# Substitutions in a minibinder against a Flammeovirga cystatin domain-containing protein

Target, a cystatin domain-containing protein from Flammeovirga (possibly a single domain of it): MLFSCDNSNKDTSKNQMEKQVPLVGGWSDSSITPEVKEAVNFIISTMDKPASLKEIISAKSQVVQGMNYEVIFSLEDNSVWTGKVYRDLKGNFTLSKPIEKKVD

Starting minibinder, 89 residues: QILKLIPALMLAIKEYARENPNADHVDEKDVELVDDDGTLRTYRVLIQRKLNAPRYWNGAIKDIDDPDAPGVLAAYDSKTGLFSVEVPQ

Co-folded model of the target and the binder:
Amino acid sequence: MLFSCDNSNKDTSKNQMEKQVPLVGGWSDSSITPEVKEAVNFIISTMDKPASLKEIISAKSQVVQGMNYEVIFSLEDNSVWTGKVYRDLKGNFTLSKPIEKKVD
Amino acid sequence: QILKLIPALMLAIKEYARENPNADHVDEKDVELVDDDGTLRTYRVLIQRKLNAPRYWNGAIKDIDDPDAPGVLAAYDSKTGLFSVEVPQ
């Protein structure tokens, strides 16, 4: 049976509706879009030394008053990095937190 | 007051979701609205289908020319037709 928060069905409570209604500004998995590639290239540009991207391993994005991105990527030296950036509505990136190299 | 933003965002999300049910990119467009004082203003709209929960959609609307102006965020459930909205302070 479909959930009763459609149309005239009244058998759902506020608690049931809250479970069915998505949270505003939730994080989503992201495909490797041009914007994700730009986000990773921006992070690399902030590094102290020149680096070449090997692979974007994963991306997540969040709609805010712009877009937040959380990315995991590897460089040609096989190091793995995480980064969080904000892309404003005009397309400008800001680093949201210091970039982190994964340590094993 | 920019109370017209809520229905404008809701309509934009609903129409885009209907026309693009398998979207995998964020849609970005401008919408022109007449504010309460009669001023024509341009707002930027973002619409995203949640790939990890594709029944759900997120959206935002804001005056791109006034960074201090409030905007609206919304979440849309395409199965139920229900919205949740938030007006950031």
């Amino acid at each position: 049976m479909l959930f009763s928060c459609d149309n005239s069905n009244k058998d759902t409570s506020k608690n049931q509706m809250e479970k069915q209604v998505p949270l505003v500004g939730g994080w989503s998995d992201s495909s490797i879009t041009p914007e994700v590639k730009e986000a990773v290239n921006f992070i690399i540009s902030t590094m102290d030394k020149p680096a070449s991207l090997k692979e974007i391993i994963s991306a997540k994005s969040q709609v805010v008053q712009g877009m937040n991105y959380e990315v995991i990527f590897s460089l040609e030296d096989n190091s793995v990095w995480t980064g969080k950036v904000y892309r404003d509505l005009k397309g400008n990136f800001t680093l949201s937190k210091p970039i982190e190299k994964k340590v094993d | 007051q920019i109370l017209k933003l809520i229905p404008a965002l809701m309509l934009a999300i609903k129409e885009y979701a209907r026309e693009n049910p398998n979207a995998d990119h964020v849609d970005e467009k401008d919408v022109e609205l007449v504010d309460d004082d009669g001023t024509l203003r341009t707002y930027r709209v973002l619409i995203q289908r949640k790939l990890n929960a594709p029944r759900y959609w997120n959206g935002a609307i804001k005056d791109i020319d006034d960074p201090d102006a409030p905007g609206v965020l919304a979440a849309y459930d395409s199965k139920t037709g229900l919205f949740s909205v938030e007006v950031p302070q």

The site on the target takes in a mostly loop-like stretch from Q20 to T33, the strand and turn from S61 to M67, and a patch around R87 and L89. The starting binder meets it with its β-strands and their connecting loops. All structures and binding changes described here come from computation, and none was observed in an experiment. Each design is built on and compared with the working design, meaning the best one up to that point.

## 1. K29F and L82V

Binder K29, in strand 1, and L82, in strand 5, both lack a lasting contact with the target. In the presence of K29F and L82V, predicted binding appears enhanced, and both are carried forward.

V82 rests against target V21 and P22, while F29 makes no lasting contact. Binder L46 also reaches target V63, and the backbone of binder I64 hydrogen-bonds to target K90, though binder H25 leaves target T33. A compact valine plausibly suits the nonpolar V21–P22 surface, but the two substitutions are not tested separately.

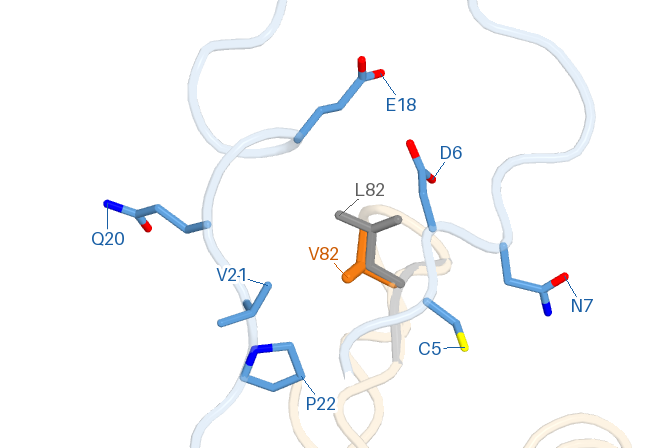
L82V near target Q20, V21 and P22, with the old binder laid onto the new pose; in the close-ups the old side chain is gray, the new one orange and the target's residues blue. In every panel, a dashed line is a polar contact in that particular model; a bond that most other predictions lack is treated as absent in the text.

## 2. P88V

Binder P88, in strand 5, lies against target Q65. P88V is predicted to favor complex formation and joins the working design.

V88 keeps the Q65 contact, and binder K62 loses its contact with target L89. The contacts do not explain the gain. Valine may simply suit a strand better than proline does.

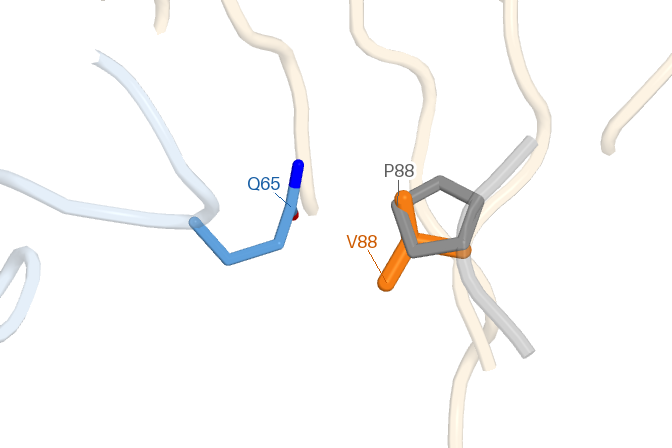
P88V beside target Q65.

## 3. L73Q and A75E

In strand 4, binder L73 sits against target V24 and V64, and A75 against target P22 and V24. In the model, adding L73Q and A75E seems highly unfavorable to binding, so neither is kept.

The binder can no longer be placed reliably. An amide and a carboxylate would probably give up water here without finding partners among the valines and proline. Either could be responsible.

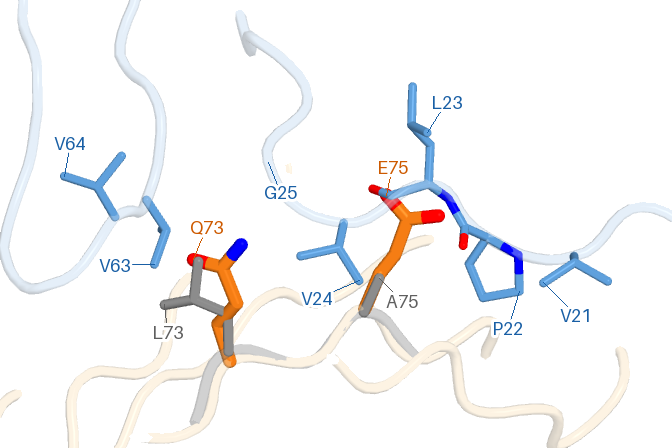
L73Q and A75E near target P22, V24 and V64, with the variant laid onto the earlier design's pose.

## 4. L46F, L73F and F83M

Binder L46, in strand 2, contacts target V63, G66, M67 and L89. L73 meets the target's V24 and V64, and F83, in strand 5, grazes target P22. With L46F, L73F and F83M present, predicted binding appears greatly diminished, and all three are dropped.

No dependable pose emerges. All three positions stay hydrophobic, which suggests a problem of size or shape, although this design cannot show where.

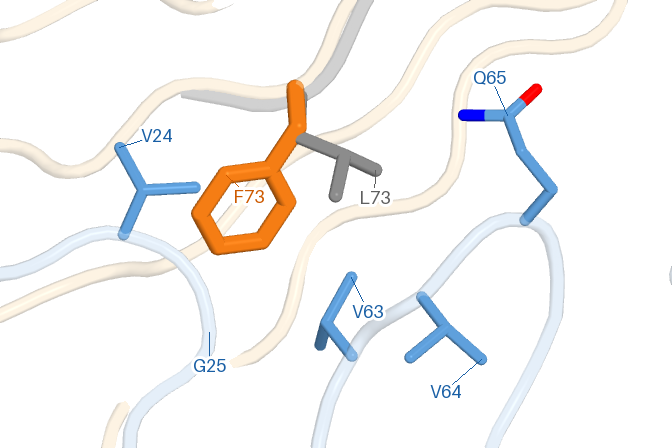
L73F near target V24, V63 and V64, with the variant laid onto the earlier design's pose.

## 5. L51H

Binder L51, in a loop, hydrogen-bonds through its backbone to target S28 and lies along D29, S30 and S31. L51H likely disfavors complex formation, according to the prediction, and leucine stays.

H51 still covers D29 to S31, but the backbone bond is gone. Binder N52 trades its hydrogen bond to target S28 for one to D29, and binder V26 leaves target M67. Histidine may seat the loop less well against S28.

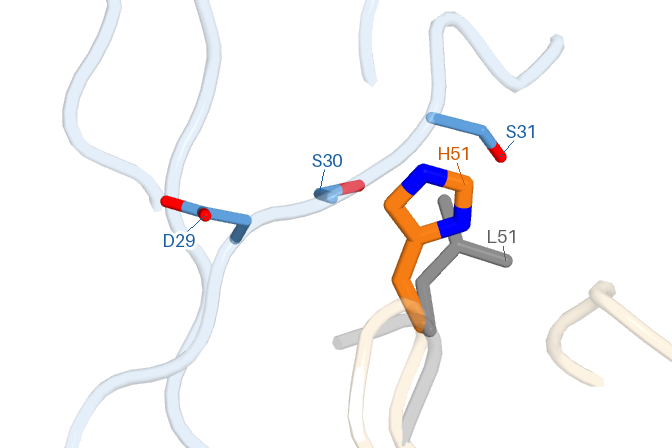
L51H beside target D29, S30 and S31, with the old binder laid onto the new pose.

## 6. D27H

Binder D27, in strand 1, makes no consistent contact with the target. D27H seems favorable to binding in the model and is adopted.

H27 makes no such contact either, so any effect is probably indirect. Nearby, the backbone of binder D24 bonds to target S31 and binder H25 returns to target T33. Binder K62 regains target L89, while the bond from binder N52 to target S28 and the contact of binder I64 with target K90 are lost. Removing a negative charge may help the D24–H25 loop settle.

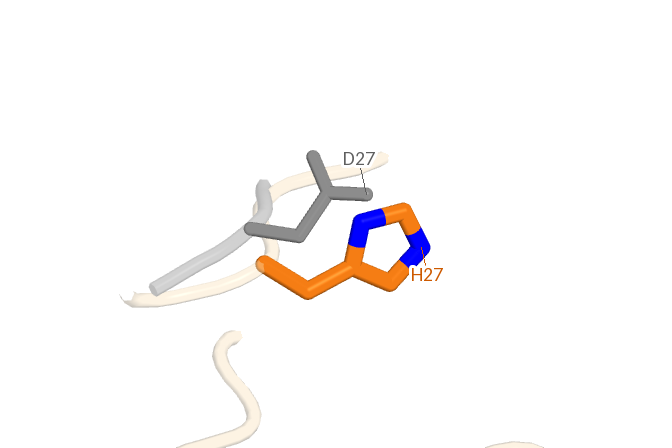
D27H, with no target residue close enough to be drawn.

## 7. R44V, K50T and L73Y

Binder R44, in strand 2, touches target L89 and hydrogen-bonds to its backbone. Loop residue K50 rests on target S28, and L73 on target V24 and V64. In the presence of R44V, K50T and L73Y, computed binding falls sharply, and the working design is unchanged.

The model finds no trustworthy arrangement. Valine cannot supply arginine's hydrogen bond, threonine has less reach than lysine, and tyrosine may crowd the target valines. Their separate shares are unknown.

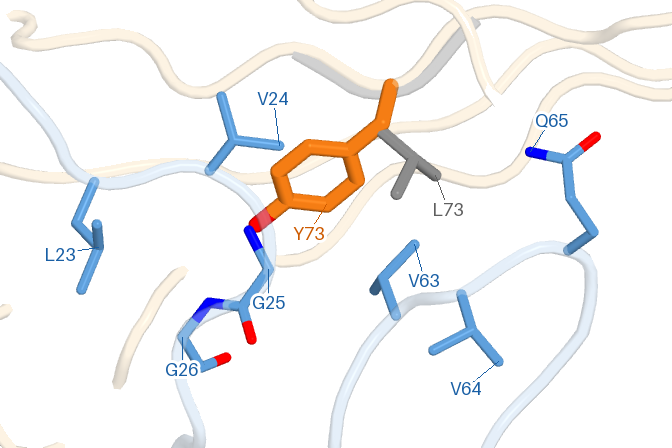
L73Y near target V24, V63 and V64, with the variant laid onto the earlier design's pose.

## 8. R49K, L73I and A74G

Binder R49, in strand 2, brushes target S28. In strand 4, L73 contacts target V24 and V64, and A74 just reaches V24. R49K, L73I and A74G together are expected to disfavor complex formation and are left out.

I73 keeps both valine contacts and G74 stays marginally near V24, while K49 has no lasting partner. Binder H25 loses target T33, but binder M10, N52 and I64 pick up target F3, S28 and K90, respectively. The contacts offer no clear cause. Isoleucine's different branching or a strand loosened by glycine could contribute.

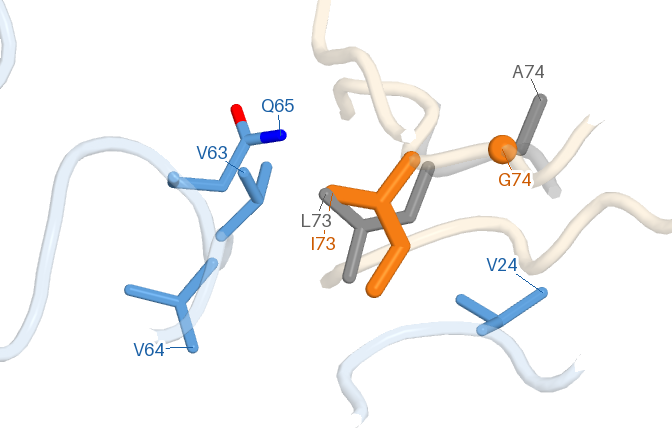
L73I and A74G near target V24, V63 and V64.

## 9. L73F

Binder L73 lies against target V24 and V64, and here it is the only residue changed. It seems that L73F, placed in the working design, is very unfavorable to predicted binding, so it is discarded.

The pose becomes uncertain. Phenylalanine is enough to cause this, and could account for design 4 as well. Isoleucine preserved the contacts in design 8, so the space probably suits an aliphatic side chain of leucine's size better than a ring.

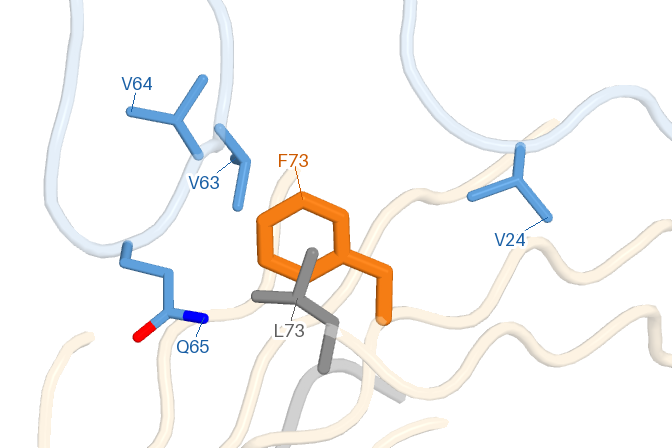
L73F near target V24, V63, V64 and Q65.

## 10. P70F, L73N and S84V

Binder P70, in a loop, has no regular target partner, and L73 meets target V24 and V64. S84, in strand 5, touches target P22 and hydrogen-bonds to its backbone. With P70F, L73N and S84V, modelled binding appears much diminished, and none is retained.

No well-defined complex is predicted. Asparagine brings a polar group to the valines, and valine removes the hydroxyl available to bond with P22. Both are plausible costs, and an effect of P70F cannot be excluded.

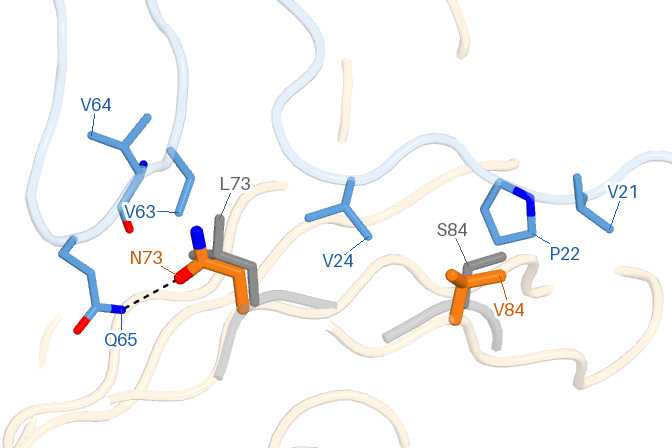
S84V and L73N near target P22, V24 and V64.

## 11. L46D, D77E and V88L

Binder L46 contacts target V63, G66, M67 and L89. D77, in strand 4, lies beside target P22, and V88 beside target Q65. L46D, D77E and V88L are predicted to strongly disfavor complex formation and are set aside.

The binder's position is again unresolved. A charge in the nonpolar patch around target M67 and L89 is the most obvious suspect, but the other two substitutions each add length and may also matter.

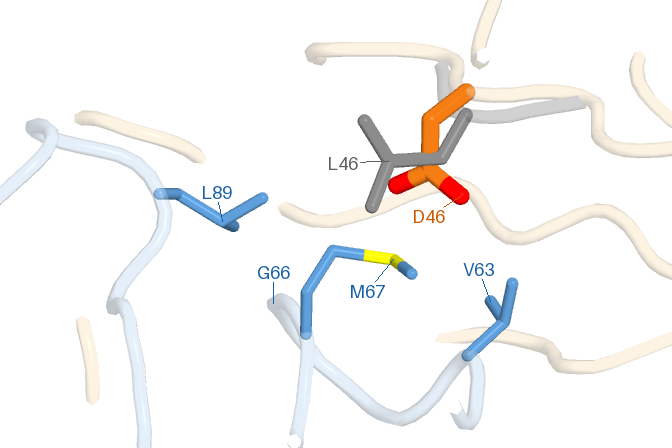
L46D near target V63, G66, M67 and L89, with the variant laid onto the earlier design's pose.

## 12. K50M

Binder K50 reaches from its loop to target S28. K50M seems favorable to computed binding and enters the working design.

M50 extends along target G26, W27 and S28. Binder A75 gains target L23, while binder N58 loses target V63. Methionine is long and flexible like lysine but uncharged, which probably lets it lie closer along the target loop.

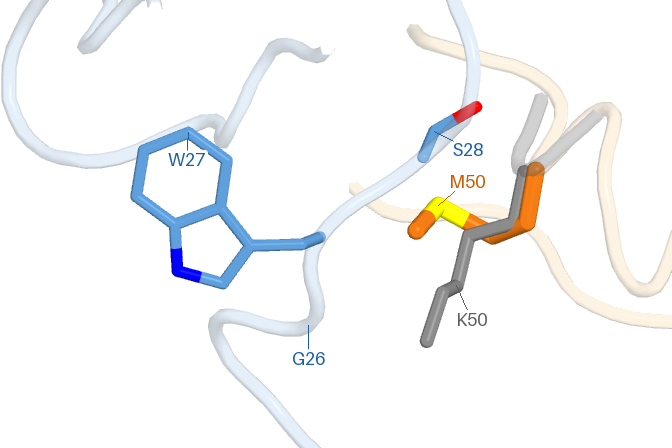
K50M beside target G26, W27 and S28.

## 13. K14R

Binder K14, in helix 1, has no persistent contact with the target. In the presence of K14R, predicted binding appears essentially unaffected, and lysine is retained.

R14 has no target partner either. A neutral result is reasonable for a swap that preserves charge outside the interface.

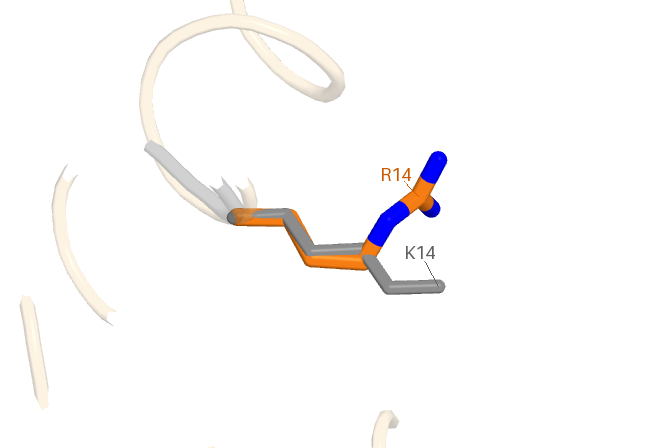
K14R, with no target residue near enough to be shown.

## 14. K62R

Binder K62, in strand 3, lies against target Q65 and L89. K62R is expected to disfavor complex formation by a wide margin and is not adopted.

R62 keeps both contacts and even adds a hydrogen bond to Q65, but binder L46 loses target L89. The broader guanidinium group may disturb the fit around L89, although this small change in contacts does not fully explain so large a drop.

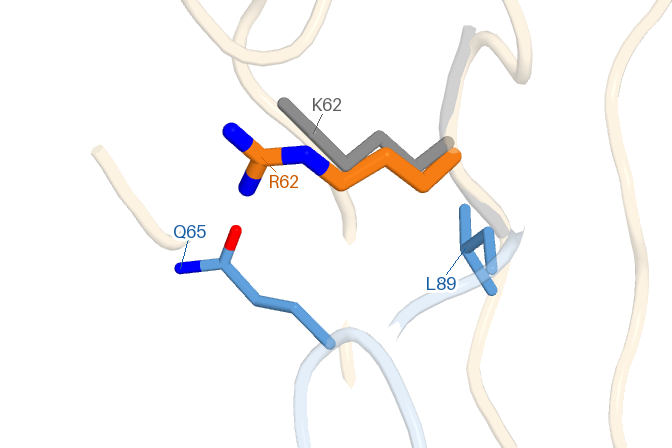
K62R beside target Q65 and L89.

## 15. N52Y

Binder loop residue N52 makes only light contact with target W27, S28 and D29. N52Y seems highly unfavorable to binding in the model, so asparagine stays.

Y52 rests against W27 and S28, and binder E28 forms a salt bridge with target R87, but binder L51 loses target D29. The ring may gain its contacts at the expense of the loop's fit. The size of the loss is not evident from the contacts.

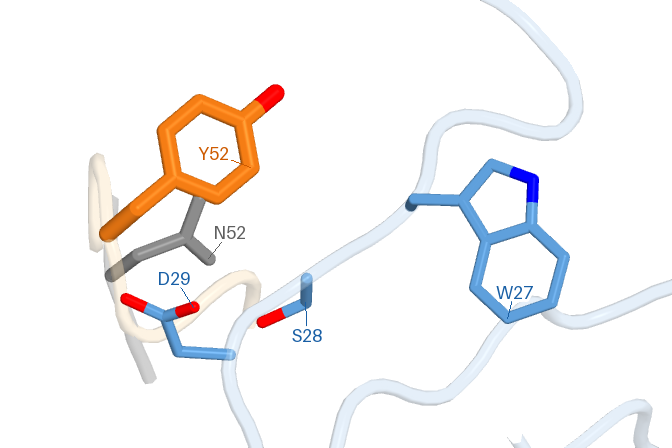
N52Y beside target W27, S28 and D29.

## 16. I61Q

Binder I61, in strand 3, only skims target Q65. With I61Q, predicted binding appears greatly diminished, and the substitution is rejected.

Q61 still skims Q65, but the pose shifts. Binder V82 and S84 both lose target P22, and the hydrogen bond from S84 goes too. Isoleucine may support the binder's own sheet, so that replacing it disturbs contacts elsewhere.

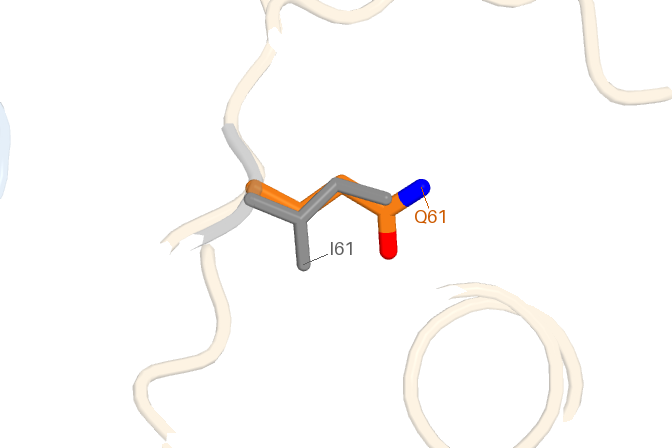
I61Q, with no target residue within drawing distance.

## 17. L11K, A53E and Y56I

Binder L11, in helix 1, and A53, in a loop, lack lasting target contacts, while Y56, in strand 3, rests against target P22. L11K, A53E and Y56I together are predicted to favor complex formation, and all are carried forward.

K11 and E53 have no regular partners, and I56 only grazes P22. Binder N52 now lies against target S28 and bonds to the backbone of D29, and binder N58 regains target V63. Binder M50, A75 and D77 lose target W27, L23 and P22, respectively. The loop around N52 may sit better, but no single substitution can be credited.

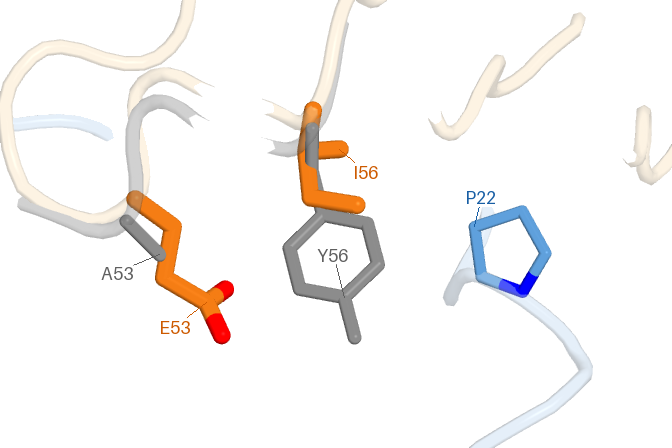
Y56I and A53E, shown with target P22.

## 18. A74R and D77E

In strand 4, binder A74 is marginally in touch with target V24, and D77 with target P22. A74R and D77E seem very unfavorable to modelled binding, and neither is kept.

The model cannot settle on a pose. A long, charged arginine may not fit beside V24. However, D77E also appears in design 11 and is never tested alone, so it remains a possible cause.

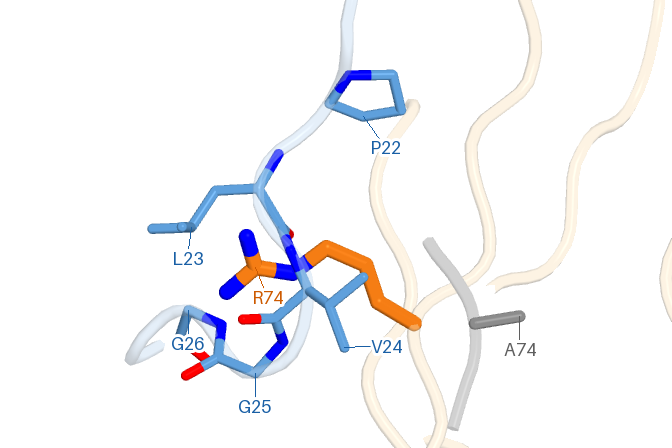
A74R near target P22 to G26, with the variant laid onto the earlier design's pose.

## 19. L46F and A60P

Binder L46 contacts target G66, M67 and L89, and A60, in strand 3, lightly touches target V63, V64 and Q65. In the presence of L46F and A60P, computed binding is much weaker, and both are dropped.

No reliable pose remains. Phenylalanine may overfill the space beside M67 and L89, while proline removes a backbone NH and could distort the strand. Either would be a reasonable explanation.

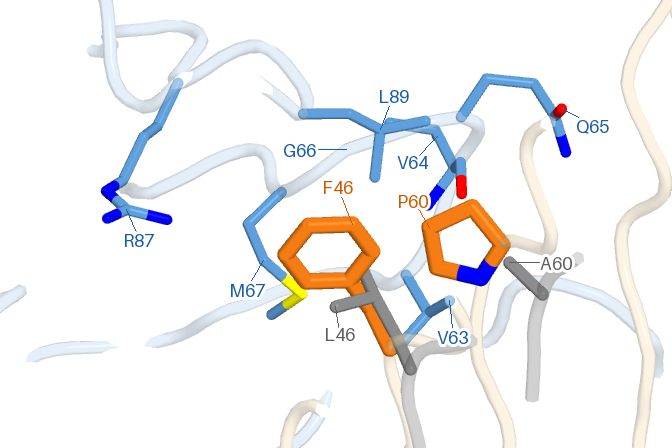
L46F and A60P near target V63 to M67 and L89, with the variant laid onto the earlier design's pose.

## The best design

Design 17 is the best overall, with far better predicted binding than the start and a confidently modelled interface. It carries L11K, D27H, K29F, K50M, A53E, Y56I, L82V and P88V.

Final sequence: QILKLIPALMKAIKEYARENPNADHVHEFDVELVDDDGTLRTYRVLIQRMLNEPRIWNGAIKDIDDPDAPGVLAAYDSKTGVFSVEVVQ

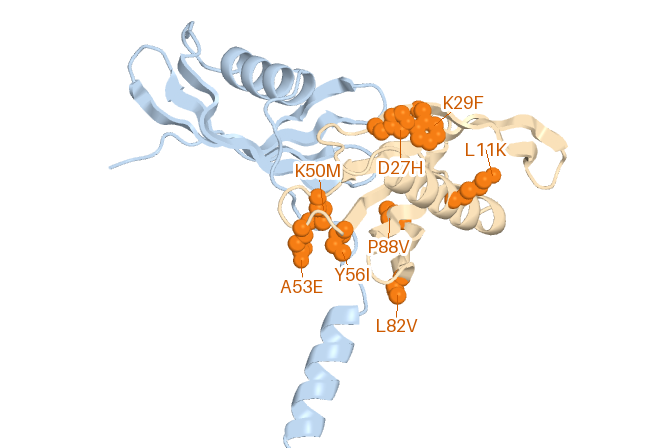
The whole final complex, with the target pale blue, the binder pale orange and the side chains that differ from the start as orange spheres.

## What this target wants from a binder

The predictions favor compact nonpolar side chains against the target's P22, V24 and V64, supplied by binder L73, A75 and V82, with binder S84 bonding to the P22 backbone. Leucine fares best at binder position 73. Phenylalanine alone abolishes the predicted pose, and every design with a polar residue there loses it too, though always alongside other substitutions.

Around target G66, M67 and L89, the favored arrangement has binder L46 flanked by V26, K62 and I64, with R44 bonding to the L89 backbone. Designs with a ring or a charge at position 46 fare poorly, but neither is tested alone. Nearby, binder Q48 bonds to target S61, and valine is preferred to proline at binder position 88, beside target Q65.

Along target G26 to S31, the predictions favor an uncharged, flexible methionine at binder position 50, leucine at 51 and a small hydrogen-bonding asparagine at 52. Rings at 51 or 52 are best avoided, as is arginine at 62, even where they add a contact. Residues with little or no target contact also matter in the model, which prefers histidine to aspartate at binder position 27 and isoleucine to glutamine at 61.